Engineer: The target is a Streptomyces polymorphic toxin type 30 domain-containing protein: MIPKDAVLEPWRAIPGGVEHGIKWSWKDDVTGLTVRMRVHGPDLGPHSGPNASSGPIYRIQIGNQFQDEAGQLYHRQIGNPRSENFNEAAVNDTHIPWPSHLPVPYPH

The starting nanobody, numbered sequentially along its chain: QVQLQESGGGLVQAGGSLRLSCAVSGITVSKANMYWYRQAPGKQRELVAIINKEGKTYYADSAKGRFTISRDNTKNTVYLQMDNLKPEDTAVYYCNADYDEIDYWGQGTQVTVSS

Co-folded model of the target and the binder:
């Protein structure tokens, strides 16, 4: 899934928040868009949705859009209550649970 | 439309103080992880301070004890109080918001500390 030429990006640990994670970026050969993928530990903050609060997740951005597990793309502003694109269910659905049979790819 | 506008930079003598402001529109600062970065000429951009969406703060070693990040949710504004300034603090200071894993950047404000 992650190409060999993907660039590993620095993880910005958030003290008292999501401290552990890993992030890659690459250019998609077909579309030419930048793809970003991140995997991070649970977000136990009070504003976290069900998927992110329950365990590790991955999230994929294609261009500036978020992708759910079915491949549906959502606007970059789905998490913004001030936006006409606000969609709290899509925020949760684009935080996809990390497969429990796979080790997490970040230091912990 | 999301905008971050820094202000409060300028020229100050060593030992002096400045307060930077980052006025934010289009997103709610209390729901963002808010950052101050700085970049001196010829150097990589470096983290200075964080106030996360839970209200917890973090400081780079170079800023600890001298700088204070804060936010005013009613004005939707983030501040960086900088005390006991040193010439090595000379840089462009940038406000950054991480809101639902999208980064927004301000244009930067110049801080120059003379000896």
């Amino acid at each position: 899934m992650i190409p060999k030429d993907a660039v590993l990006e620095p993880w910005r640990a958030i003290p008292g928040g999501v401290e552990h994670g890993i992030k890659w970026s690459w250019k998609d050969d077909v579309t030419g868009l930048t793809v970003r993928m991140r995997v991070h530990g649970p977000d136990l903050g009070p504003h976290s949705g069900p998927n992110a609060s329950s365990g590790p997740i991955y999230r994929i951005q294609i261009g500036n859009q978020f992708q759910d597990e079915a491949g549906q793309l959502y606007h970059r502003q789905i998490g913004n209550p001030r936006s006409e694109n606000f969609n709290e269910a899509a925020v949760n659905d684009t935080h996809i649970p990390w497969p429990s049979h796979l080790p997490v790819p970040y230091p912990h | 439309q999301v905008q971050l506008q820094e202000s409060g930079g300028g020229l100050v003598q060593a030992g002096g103080s400045l307060r930077l402001s980052c006025a934010v529109s289009g997103i709610t600062v209390s729901k963002a992880n808010m950052y101050w970065y700085r970049q001196a000429p010829g150097k990589q951009r470096e983290l200075v301070a964080i106030i996360n969406k839970e209200g917890k703060t973090y400081y780079a070693d170079s800023a600890k004890g001298r700088f204070t990040i804060s936010r005013d949710n009613t004005k939707n504004t983030v501040y960086l109080q900088m005390d006991n300034l040193k010439p090595e603090d000379t840089a462009v200071y940038y406000c950054n918001a991480d809101y639902d894993e999208i980064d927004y950047w301000g244009q930067g404000t110049q801080v120059t500390v003379s000896s």

Analyst: Every structure and binding outcome here is computed, and none is measured.

Engineer: In the binder's CDR1, Gly26 hydrogen-bonds through its backbone to target Asn80, and Thr28 hydrogen-bonds to target Arg82. Does G26N+T28Y retain, exceed or fall short of the starting design's predicted binding?

Analyst: It exceeds it and becomes the working design. Asn26 keeps the backbone bond, while Tyr28 lies against target Pro81 and Arg82. Binder Glu101 also gains hydrogen bonds to target Arg38 and His95. Broader packing may help, though neither mutation can be credited alone.

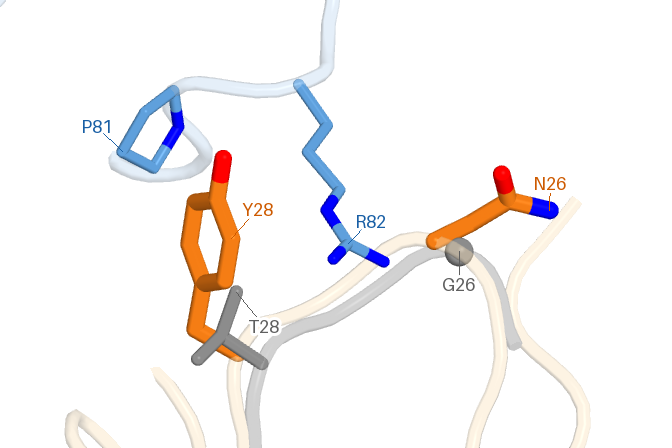
G26N+T28Y beside target Pro81 and Arg82, with old side chains gray, new ones orange and target residues blue. In every panel, a dashed line is a polar contact in that particular model; the text follows the consensus of the predictions, so the two can differ.

Engineer: Y28G+Y58D removes that ring and replaces CDR2's Tyr58, which rests on target Pro15. Is predicted binding up, down or flat?

Analyst: Down. Gly28 only grazes target Arg82, and Asp58 hardly reaches Pro15. Stripping two rings from their proline partners probably costs packing, in unknown shares.

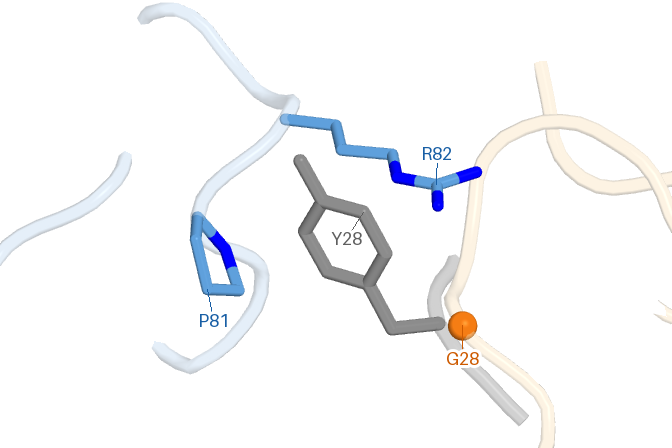
Y28G beside target Pro81 and Arg82.

Engineer: CDR3's Asp103 forms a salt bridge with target Arg12. How does D103T compare with the working design in predicted affinity?

Analyst: It falls far short. The mutant cannot be placed reliably on the target, so its contacts are unknown. Threonine has no charge to offer arginine, which suggests the salt bridge is an anchor.

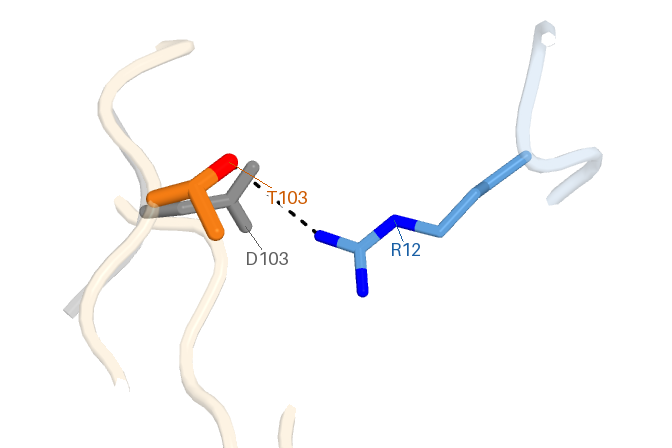
D103T beside target Arg12.

Engineer: Binder Tyr28 covers target Pro81 and Arg82, while CDR2's Glu54 touches target Gly45 and Pro46, near the similarly charged Asp43. True or false: Y28S+E54S is predicted to bind less tightly.

Analyst: False; modelled binding is roughly equal, and neither mutation is kept. Ser28 just brushes Arg82, while Ser54 and binder Lys53 contact Pro46. Relief of charge repulsion may offset the lost packing, or both changes may matter little.

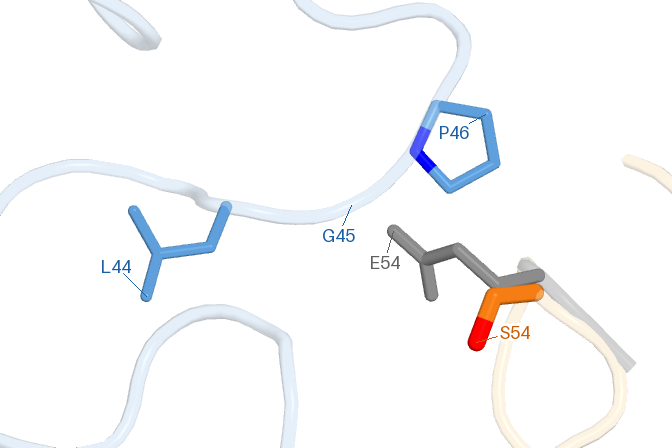
E54S beside target Leu44, Gly45 and Pro46.

Engineer: Y28F takes only the hydroxyl from the ring against target Pro81 and Arg82. Does it retain, exceed or fall short of the working design's predicted binding?

Analyst: It retains it. Phe28 covers the same two residues, so the hydroxyl looks dispensable. Tyr28 stays.

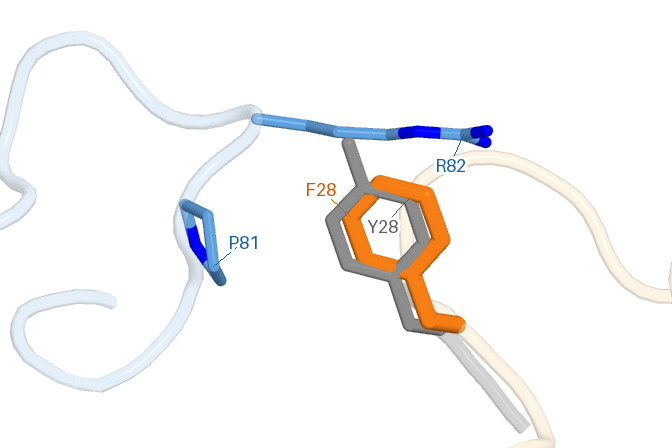
Y28F beside target Pro81 and Arg82.

Engineer: CDR1's Lys31 leans on target Pro81. Does K31Y send predicted binding up, down or leave it flat?

Analyst: Up, and it joins the working design. Tyr31 keeps the Pro81 contact and adds target His47, while binder Lys53 settles against target Pro46. A broad, rigid ring probably fills the space between these two target loops better than a flexible lysine.

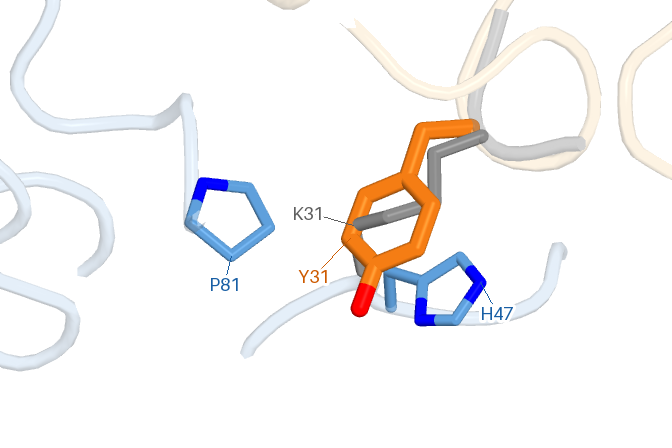
K31Y beside target His47 and Pro81.

Engineer: In CDR3, Asp98 scarcely meets target Arg12 and Ile14, and Tyr99 rests on target Asn80. How does D98Y+Y99L compare in expected affinity?

Analyst: It outperforms the working design and replaces it. Tyr98 packs against Arg12 and Ile14, and Leu99 still meets Asn80. Contacts shift elsewhere too, with binder Tyr37 losing its hydrogen bond to Arg12. The new ring plausibly suits isoleucine's hydrocarbon and arginine's flat surface, but Leu99 could also contribute.

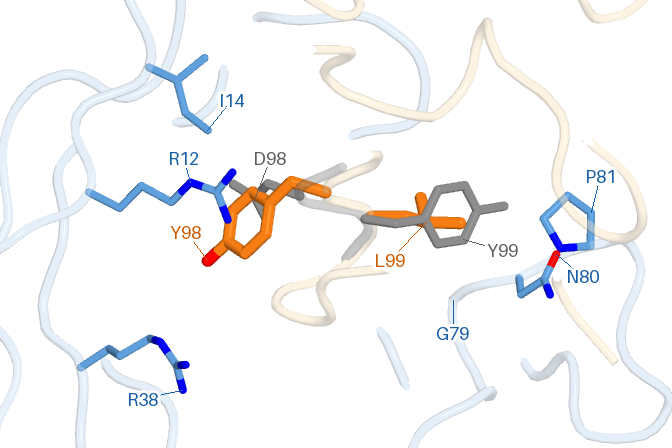
D98Y+Y99L among target Arg12, Ile14, Arg38, Gly79, Asn80 and Pro81.

Engineer: Binder Tyr31 spans target His47 and Pro81. Binder Tyr58 now lies on target Pro15 and Gly16, hydrogen-bonding to the latter's backbone. True or false: Y31N+Y58F weakens predicted binding.

Analyst: True, so both tyrosines stay. Asn31 hydrogen-bonds to His47 but gives up the ring's packing, while Phe58 keeps its packing but lacks the hydroxyl for the backbone bond. Either loss could be responsible.

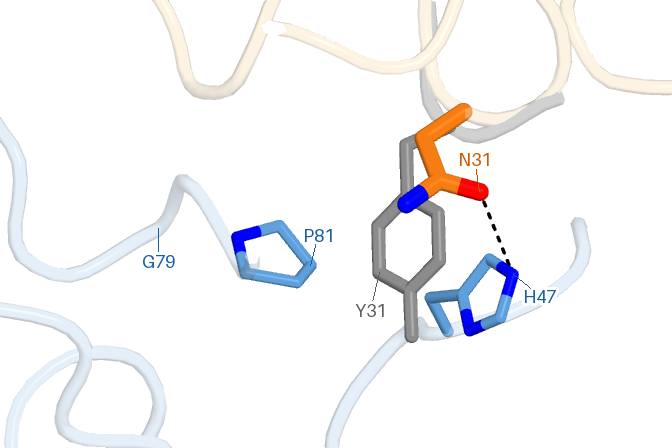
Y31N beside target His47, Gly79 and Pro81.

Engineer: Binder Tyr98 covers target Arg12 and Ile14. CDR3's Asp100 forms a salt bridge with target Arg59 and a hydrogen bond to the backbone of target Gly79. Does Y98E+D100E retain, exceed or fall short of the current predicted binding?

Analyst: It falls short. Glu98 makes little contact with Arg12 despite their opposite charges. Glu100 keeps the salt bridge but loses the backbone bond. Ring packing at 98, the shorter acid's reach at 100, or both seem to matter.

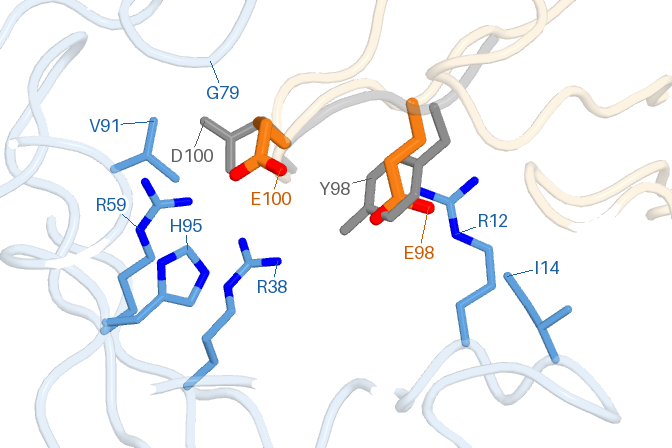
Y98E+D100E among target residues including Arg12, Ile14, Arg59 and Gly79.

Engineer: CDR1's Ser30 only skims target His47, and binder Tyr58 engages target Pro15 and Gly16. With S30V+Y58R, is predicted binding up, down or flat?

Analyst: Down. Val30 finds no lasting contact, and Arg58 keeps Pro15 but loses Gly16. Binder Lys53 also loses its salt bridge to target Asp43, so a disturbed CDR2 fit is a possible cause.

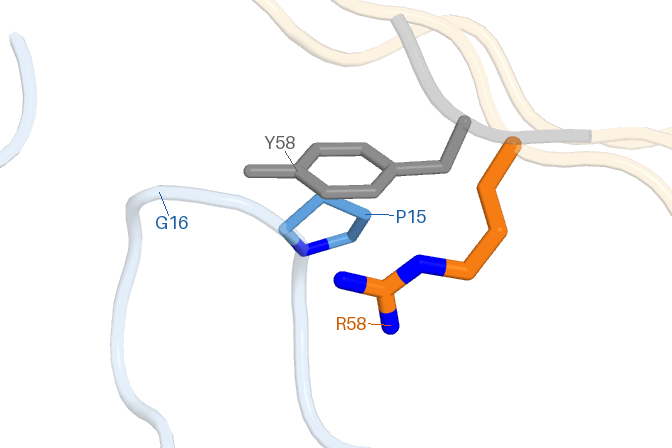
Y58R beside target Pro15 and Gly16.

Engineer: Tyr104, at the end of CDR3, hydrogen-bonds to target Gln77. How does Y104T compare in predicted affinity?

Analyst: It falls short of the working design. Thr104 has no stable partner, and binder Ile102 shifts from target Arg76 to Gln77. Threonine has a hydroxyl too, but is probably too short to make the bond.

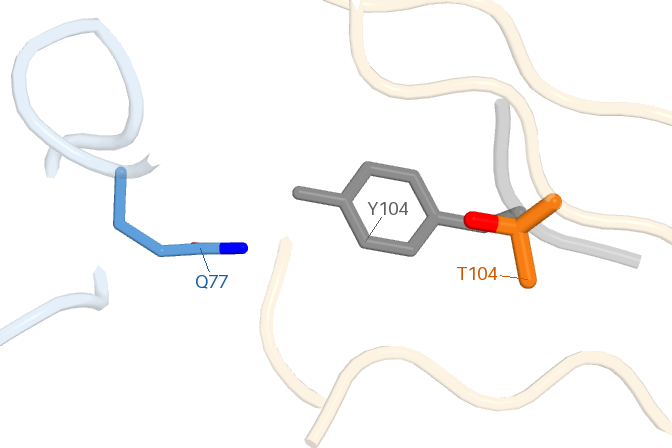
Y104T beside target Gln77.

Engineer: D103S puts serine in place of the binder aspartate paired with target Arg12. True or false: this mutant is predicted to bind less tightly.

Analyst: True, by a large margin. No trustworthy bound arrangement emerges. As with threonine, a small neutral hydroxyl group apparently cannot stand in for the carboxylate.

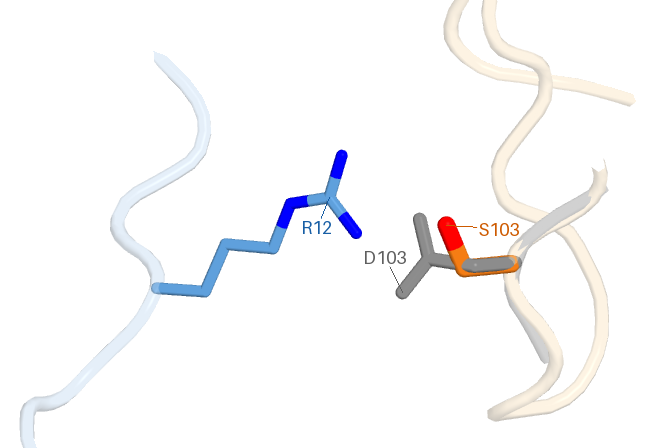
D103S laid onto the working design's pose, beside target Arg12.

Engineer: CDR3's Ile102 sits against target Arg76. Does I102Y retain, exceed or fall short of the working design's predicted binding?

Analyst: It retains it, and Ile102 stays. Tyr102 contacts target Asn64, Phe66 and Arg76, and hydrogen-bonds to target Gln61 and the Asn64 backbone. Meanwhile binder Lys53 loses its contact with target Gly45 and its bond to the Pro46 backbone. That may cancel the gain, though the contacts don't clearly explain the tie.

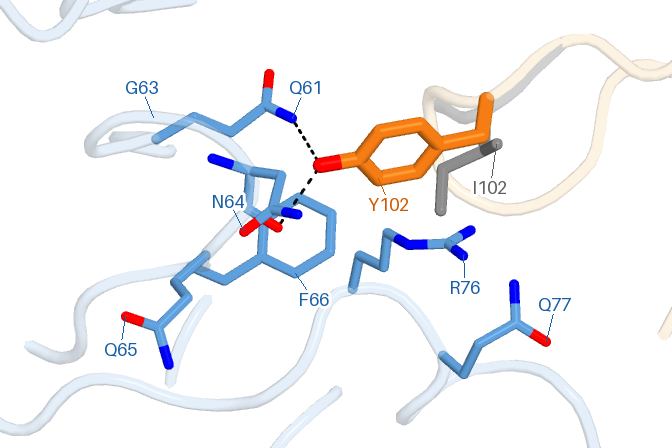
I102Y among target residues including Gln61, Asn64, Phe66 and Arg76.

Engineer: CDR1's Asn33 touches target Ile14, and CDR2's Ile50 touches target Pro15. Up, down or flat for predicted binding with N33I+I50W?

Analyst: Down. Both replacements keep those partners, but binder Asn52 loses its hydrogen bond to the Pro15 backbone, and binder Lys53 its salt bridge with target Asp43. The added hydrophobic bulk may displace neighboring polar contacts.

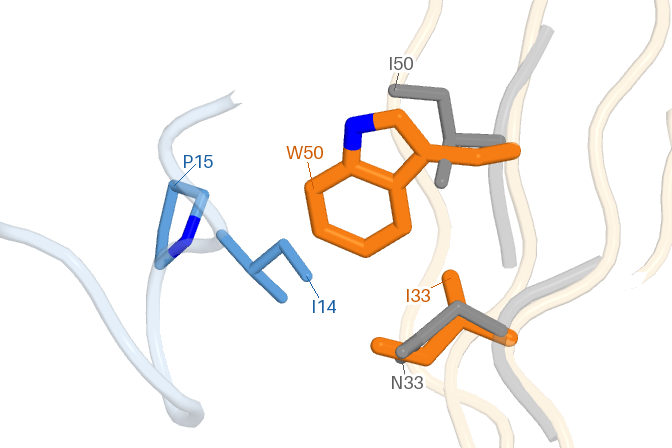
N33I+I50W beside target Ile14 and Pro15.

Engineer: N33Y+K53L changes that same asparagine along with CDR2's Lys53, which pairs with target Asp43, lies along Gly45 and Pro46, and bonds to the Pro46 backbone. How does its predicted affinity compare?

Analyst: It closely matches the working design and is not adopted. Tyr33 still meets target Ile14, while Leu53 keeps only the Pro46 packing. Binder Glu54 no longer sits close to Asp43, and binder Glu101 gains hydrogen bonds to target Arg38 and His40, which may compensate.

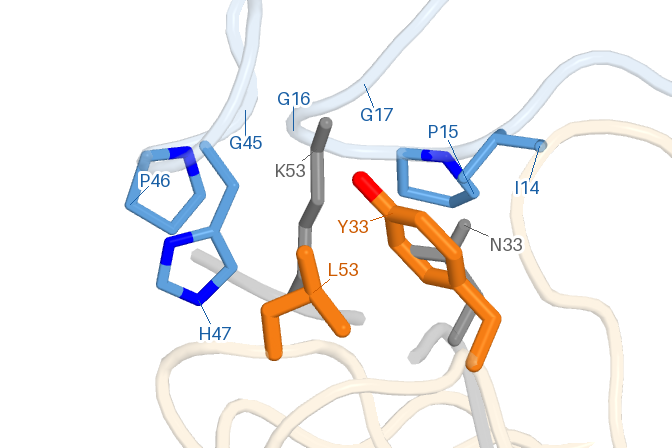
N33Y+K53L among target residues including Ile14, Pro15, Gly45 and Pro46.

Engineer: Binder Tyr58 rests on target Pro15 and bonds to Gly16, and binder Leu99 meets target Asn80. True or false: Y58F+L99R lowers predicted affinity.

Analyst: True. Phe58 again packs without the hydrogen bond. Arg99 moves onto target Gly79 and bonds to its backbone, while binder Asp100 loses its own hold there. The missing hydroxyl or competition for Gly79 could explain the drop.

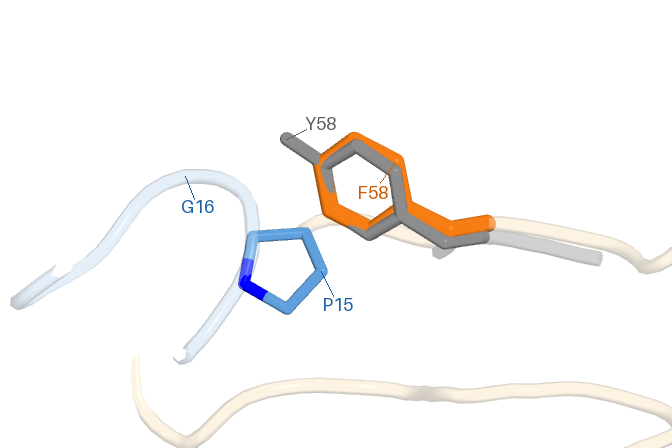
Y58F beside target Pro15 and Gly16.

Engineer: S30R+Y58W replaces the binder serine that skims target His47 and the tyrosine on target Pro15 and Gly16. Does it retain, exceed or fall short of the current predicted binding?

Analyst: It falls far short. Arg30 has no consistent partner, Trp58 keeps only Pro15, and binder Lys53 comes away from target Gly45 and Pro46. The larger ring may unseat CDR2, although an added positive charge facing an arginine-rich site could also hurt.

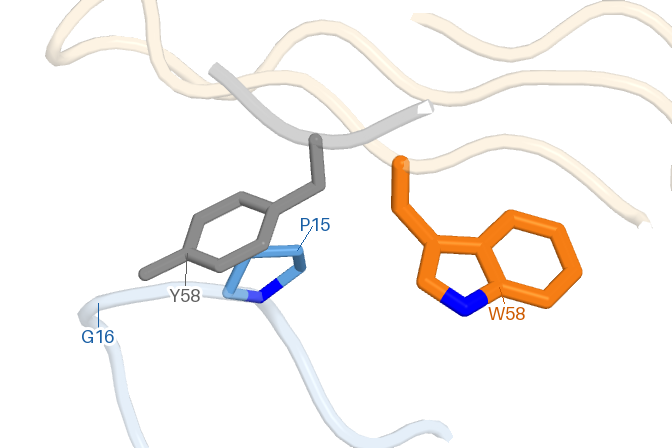
Y58W beside target Pro15 and Gly16.

Engineer: D103Y+Y104F alters the binder residues that form the salt bridge to target Arg12 and the hydrogen bond to target Gln77. Is predicted binding up, down or flat?

Analyst: Sharply down. Tyr103 hardly meets Arg12, and Phe104 only brushes target Arg76 and Gln77. Binder Tyr35, Ile50 and Lys53 lose contacts as well. The missing charge is the likeliest cause, given the other mutants at 103, though losing Tyr104's hydroxyl may add to it.

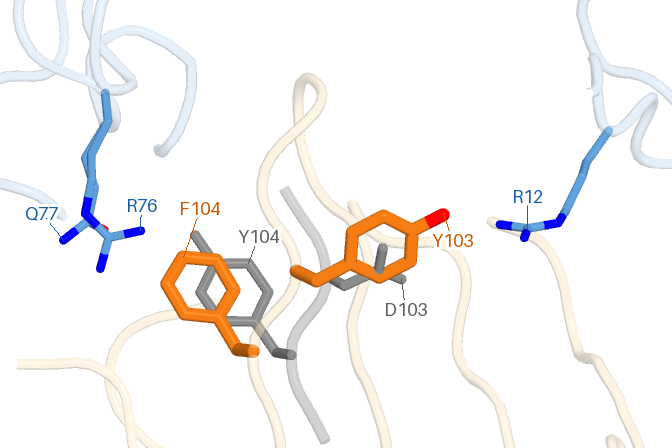
D103Y+Y104F beside target Arg12, Arg76 and Gln77.

Engineer: Binder Tyr28 lies against target Pro81 and Arg82. How does Y28P compare in predicted affinity?

Analyst: It closely matches the working design, which keeps Tyr28. Pro28 touches both residues, suggesting that a compact nonpolar surface serves here as well as an aromatic ring.

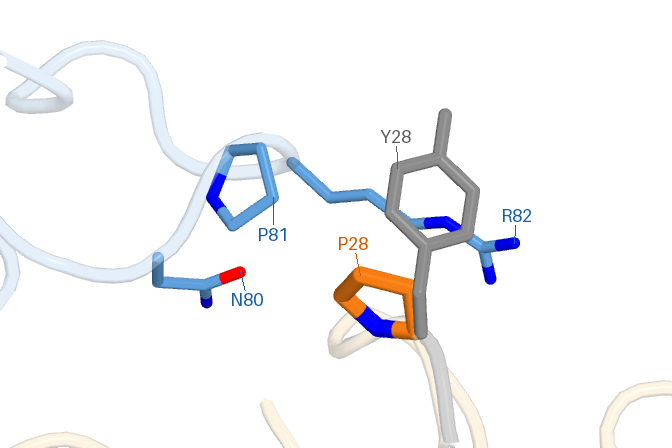
Y28P beside target Asn80, Pro81 and Arg82.

Engineer: Which design is best overall?

Analyst: The one carrying G26N+T28Y+K31Y+D98Y+Y99L, which is predicted to bind far better than the start: QVQLQESGGGLVQAGGSLRLSCAVSNIYVSYANMYWYRQAPGKQRELVAIINKEGKTYYADSAKGRFTISRDNTKNTVYLQMDNLKPEDTAVYYCNAYLDEIDYWGQGTQVTVSS

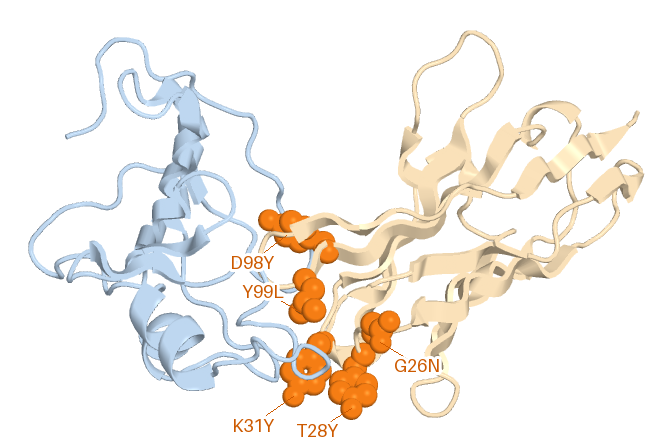
The whole final complex, with the target pale blue, the binder pale orange and side chains that differ from the start as orange spheres.

Engineer: What does this target want from a binder?

Analyst: The predictions favor well-placed acids against its arginines and tyrosines against its loops. The clearest requirement is binder Asp103 opposite target Arg12, since every replacement tried brings a large predicted loss. Binder Asp100 and Glu101 both pair with target Arg59, and Glu101 also with Arg38, though neither acid's contribution is isolated.

Single mutations support binder Tyr31, across target His47 and Pro81, and binder Tyr104, reaching target Gln77. Paired mutations point less directly to Tyr98 over target Arg12 and Ile14, alongside Leu99, and to Tyr58, with its ring on target Pro15 and its hydrogen bond to the Gly16 backbone. Every mutant that changes Tyr58 fares worse, but each carries a second mutation.

There is more freedom at binder position 28, where tyrosine, phenylalanine and proline perform alike, and at 102, where tyrosine's extra contacts bring no predicted gain over isoleucine. The predictions argue against removing the charge at 103 or shortening the side chain at 104 and, more tentatively, against trading the rings at 31, 58 and 98 for smaller polar or charged groups, or crowding CDR2 with tryptophan at 50 or 58.